User: The target is a cupin domain-containing protein, and the binder is a 66-residue minibinder.

Target: MPEPHHEAVELEKILEEARAAGDRWREFLRAGMFSAGVYRLSAGETDDQTPHAEDEIYYVLAGRAELEVEGKRRAVEPGSIAFVAKLAEHRFVDIAEDLELLVIFAPPET

Starting binder: SDYEEALRAALRAFIQAVENYLRKKNAGEEDEDDDDAEADLRRLERDVETAGEALMQALEDFLAAS

What is the site like?

Model: The binder's two helices lie across a largely hydrophobic surface of the target, including strand residues F28, L29, I57, Y59, I81, F83 and I104 and loop residue F34. Beside it, a target helix carries the charged E10, K13 and E17. The structures and outcomes here are all computed predictions, with no binding measurements behind them.

User: What do F14Y and E49Q do to the binder?

Model: The mutant ranks far worse. Binder F14 sits against target F34 and I104, and E49 touches target A31. A hydroxyl may be unwelcome among those nonpolar side chains, but the mutant has no reliable pose, and either mutation could be responsible.

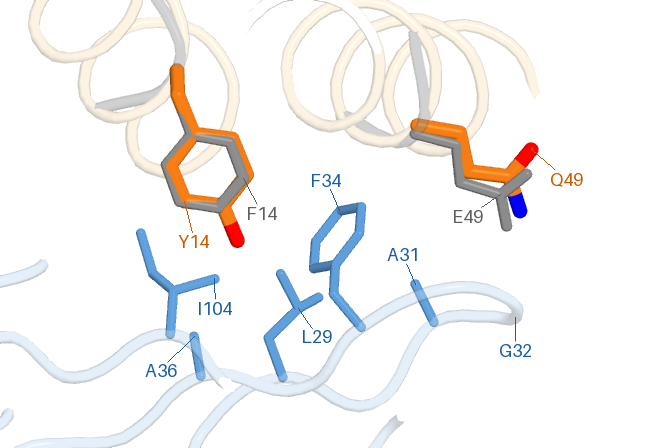
F14Y and E49Q overlaid on the parent's pose near target A31, F34 and I104, with old side chains gray, new ones orange and target residues blue. Throughout, dashed lines are the polar contacts of just the one model drawn; only those that persist from model to model count as bonds in the text.

User: And L22R, in the first helix?

Model: Predicted binding is weaker. The leucine rests against target E10 and F28, while arginine's placement is uncertain. Although E10 offers an opposite charge, this spot seems to prefer a compact hydrophobic group.

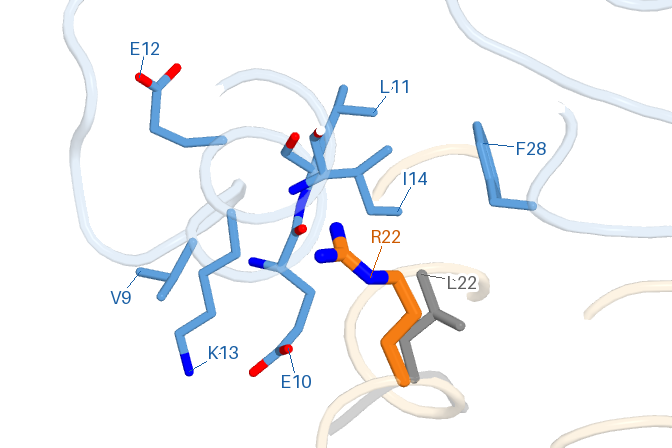
L22R overlaid on the parent's pose, near target E10 and F28.

User: How about F14R with L55Y?

Model: That is a much poorer predicted binder, with no dependable pose. Arginine would bring a charge to target F34 and I104, and tyrosine would add bulk where binder L55 meets target I57. Either could disrupt the fit.

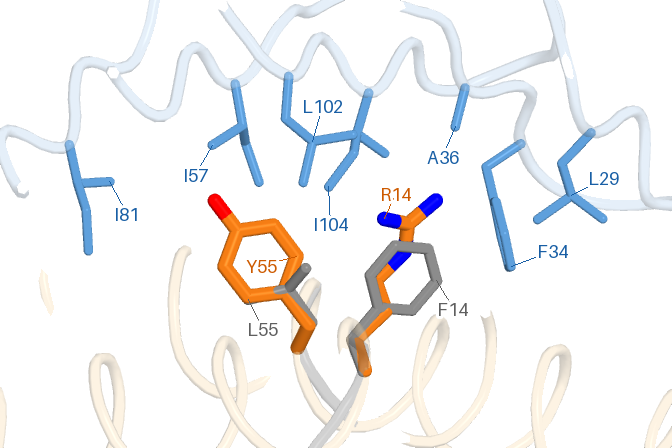
F14R and L55Y overlaid on the parent's pose, near target F34, I57 and I104.

User: What happens with N26R?

Model: It ranks far better and becomes the parent. The asparagine hydrogen-bonds to target E10, whereas the longer arginine forms salt bridges with both E10 and E17. It also lies against target K13, a like charge, but pairing with the glutamates apparently outweighs that repulsion.

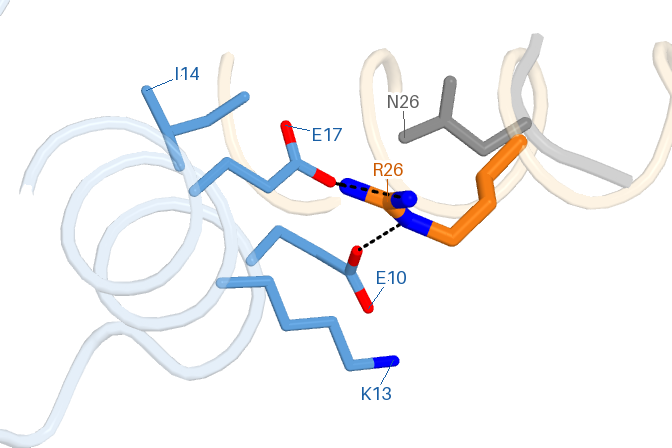
N26R beside target E10, K13 and E17.

User: What about R8F plus E19D?

Model: The pair is predicted to be very damaging, and the pose becomes uncertain. Binder R8 hydrogen-bonds to the backbone of target G79, and E19 to the backbone of target V9, E10 and L11. A phenylalanine side chain cannot donate such a bond, and aspartate may be too short to reach.

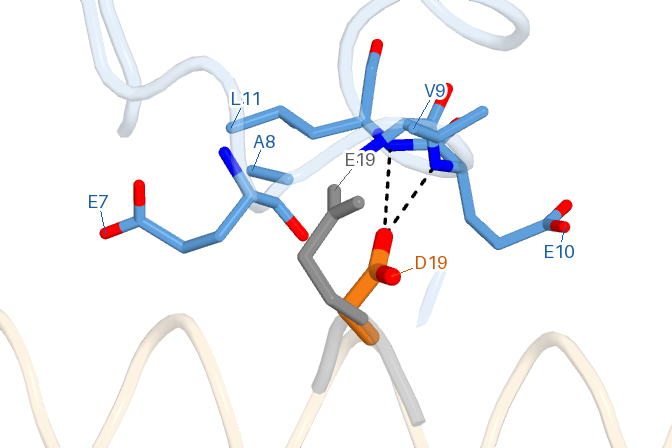
E19D near target V9, E10 and L11.

User: And F14I alone?

Model: Predicted binding is much weaker, with no trustworthy pose. Isoleucine is still hydrophobic, so the contact with target F34 and I104 probably depends on phenylalanine's size and flat shape too.

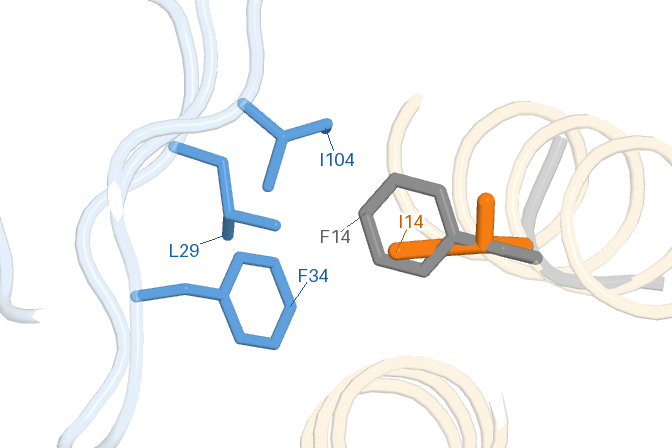
F14I near target F34 and I104.

User: How do L11H and Y21W fare together?

Model: They rank far below the parent. Binder L11 nestles against target Y59 and I81, while Y21 only grazes target L29. The model cannot place this mutant with confidence, so the effects of the polar histidine and the larger tryptophan remain entangled.

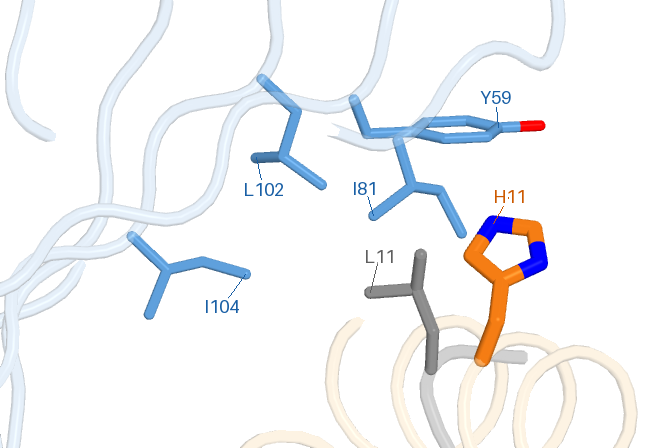
L11H near target Y59 and I81.

User: What about L7Q with L22D?

Model: This mutant is a far poorer predicted binder, without a settled pose. Binder L7 covers target I81, and L22 meets target E10 and F28. Both mutations remove hydrophobic surface, and the aspartate may also repel E10.

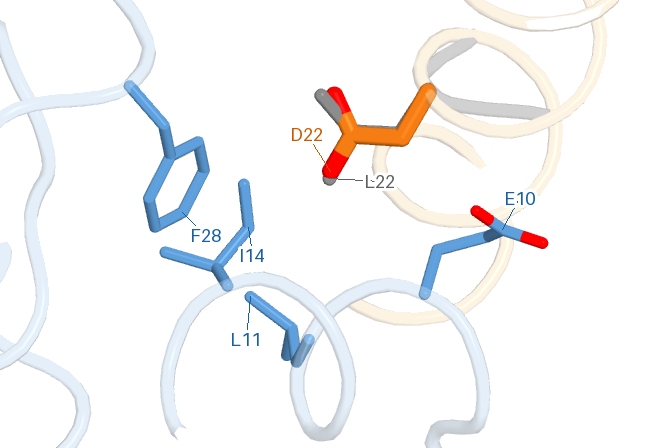
L22D overlaid on the parent's pose, near target E10 and F28.

User: And Y21W by itself?

Model: It is predicted to be advantageous and is carried forward. The broader ring turns tyrosine's glancing contact with target L29 into a firm one. Binder V18, E19 and L22 also pick up target L11, E7 and I14 respectively, though binder V48 loses target F34. This points to L11H as the likely problem in the earlier pair.

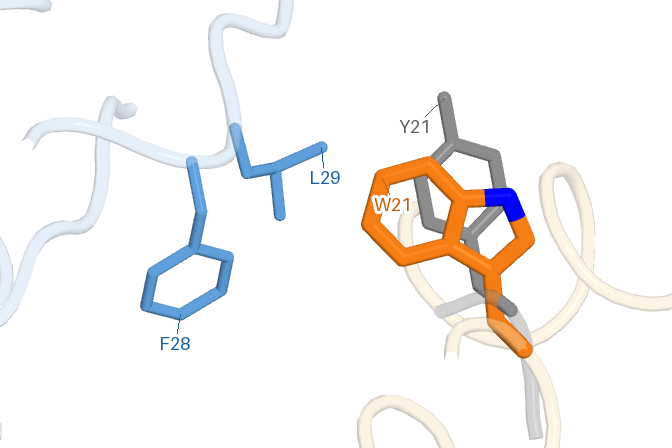
Y21W beside target F28 and L29.

User: What does L63V do, near the end of the second helix?

Model: It is predicted to be tolerated, ranking about level with the parent, which stays. Valine touches target F83 just as leucine does, so a smaller hydrophobic group seems sufficient.

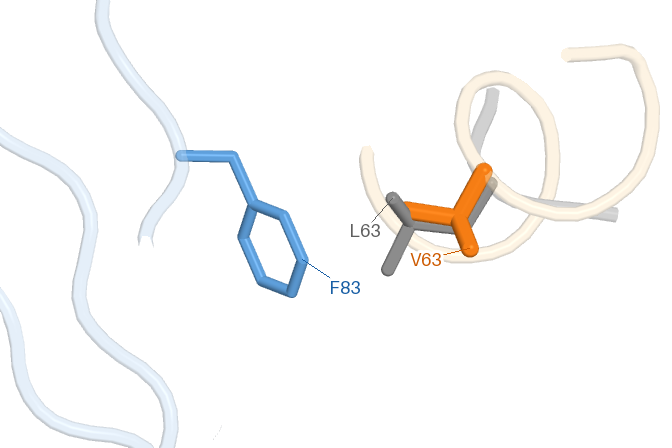
L63V beside target F83.

User: How about L22M and G52T?

Model: Predicted binding is far weaker, and the pose is unreliable. Binder L22 now lies against target E10 and I14, and G52 just brushes target F34. Methionine may fit less snugly, or β-branched threonine may suit the helix poorly, but the contacts don't settle it.

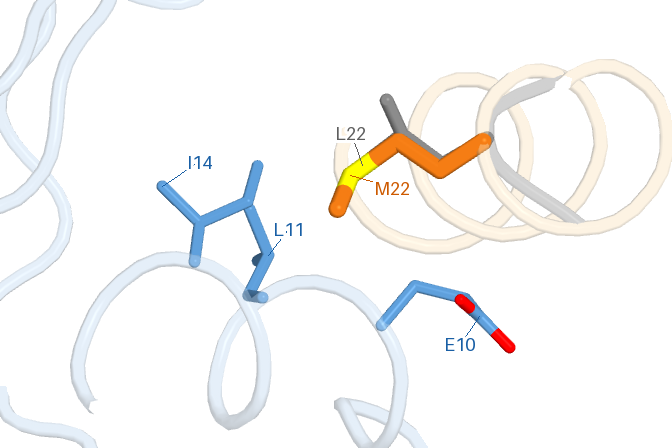
L22M overlaid on the parent's pose, near target E10 and I14.

User: And R23K with G52F?

Model: This mutant ranks better and becomes the parent. Lysine keeps arginine's contact with target E10. Where glycine offers almost nothing, phenylalanine reaches target M33, F34, I104 and A106. Binder L22 and V48 also regain target F28 and F34 respectively. Filling that hydrophobic space plausibly explains the gain, though neither mutation is tested alone.

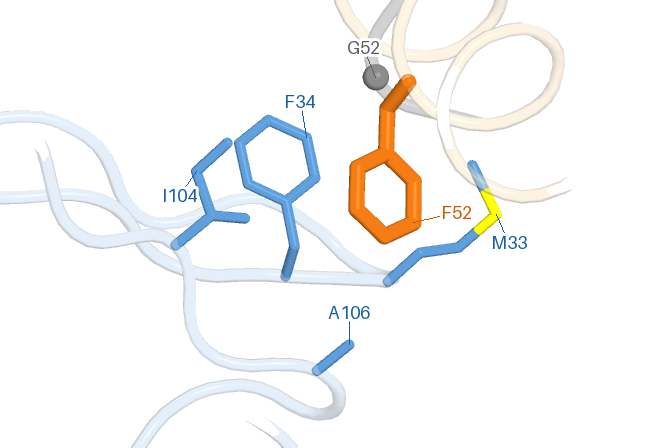
G52F among target M33, F34, I104 and A106.

User: What about E19K and K23H?

Model: They are predicted to be severely damaging, leaving no credible pose. Binder E19's carboxylate suits the backbone NH groups of target V9, E10 and L11, and lysine cannot accept those hydrogen bonds. Histidine might also disturb binder K23's contact with target E10.

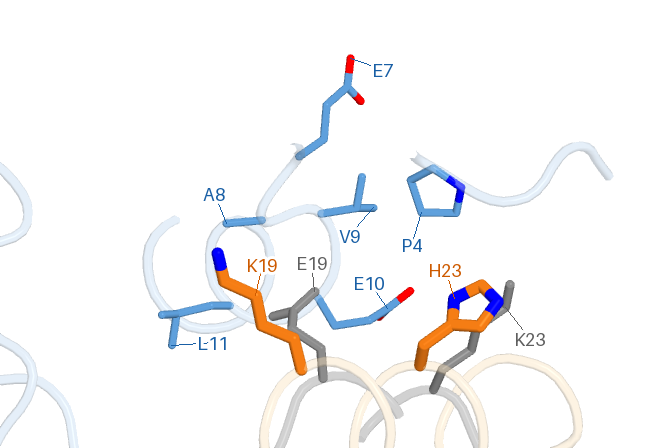
E19K and K23H near target V9, E10 and L11.

User: Does D35E change anything?

Model: The ranking is essentially unchanged, so the parent stays. Neither aspartate nor glutamate makes a lasting target contact from this second-helix position, and the charge is the same.

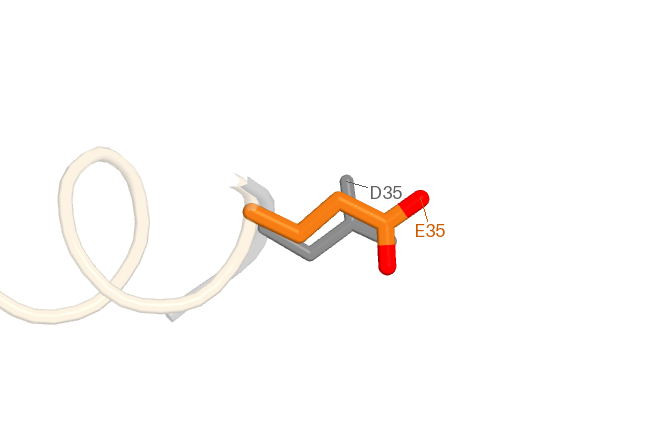
D35E, with no target residue close enough to show.

User: How do E45L and M56W fare?

Model: They give a better predicted binder, and both are kept. Binder E45 has no stable target contact, and leucine only skims target L29. M56 hardly reaches target I57, whereas tryptophan spreads over target D55, I57, F83 and A106. That wider coverage is the likelier cause, although the mutations are not separated.

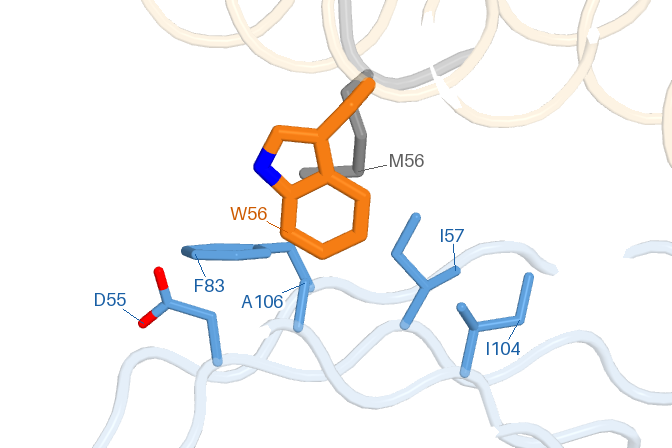
M56W beside target D55, I57, F83 and A106.

User: And L11I with E53D?

Model: The pair is predicted to be neutral and is not kept. Isoleucine preserves leucine's contacts with target Y59 and I81, while the shorter aspartate loosens the contact with target M33. Binder F14 gains target L102 and L45 settles against target L29, with no clear net benefit.

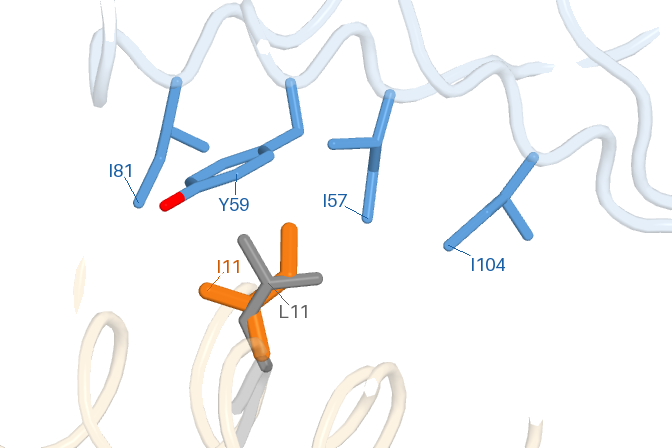
L11I beside target Y59 and I81.

User: Which design is best overall?

Model: The one carrying Y21W, R23K, N26R, E45L, G52F and M56W. It ranks far better than the start, and its predicted interface is confident.

Final binder: SDYEEALRAALRAFIQAVENWLKKKRAGEEDEDDDDAEADLRRLLRDVETAFEALWQALEDFLAAS

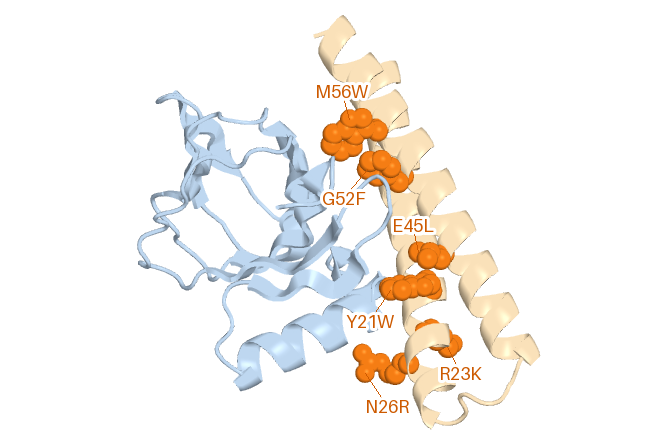
The final complex, with the target pale blue, the binder pale orange and side chains that differ from the start as orange spheres.

User: So what does this target want from a binder?

Model: The predictions favor broad hydrophobic coverage flanked by well-placed polar groups. In the binder's first helix, that means phenylalanine at 14 against target F34 and I104, leucine or isoleucine at 11 against target Y59 and I81, tryptophan at 21 on target L29, and leucine at 22. In the second helix, large aromatics at 52 and 56 appear to fill the space around target F34, I57 and A106, while 63 accepts valine.

Among the binder's polar residues, the predictions favor arginine at 26, paired with target E10 and E17. They also support keeping R8 and E19 for their bonds to the target backbone, although those are changed only in pairs. The changes to avoid are replacing binder F14, putting charge at 22 and, less certainly, making 11 polar or shortening or reversing the acid at 19.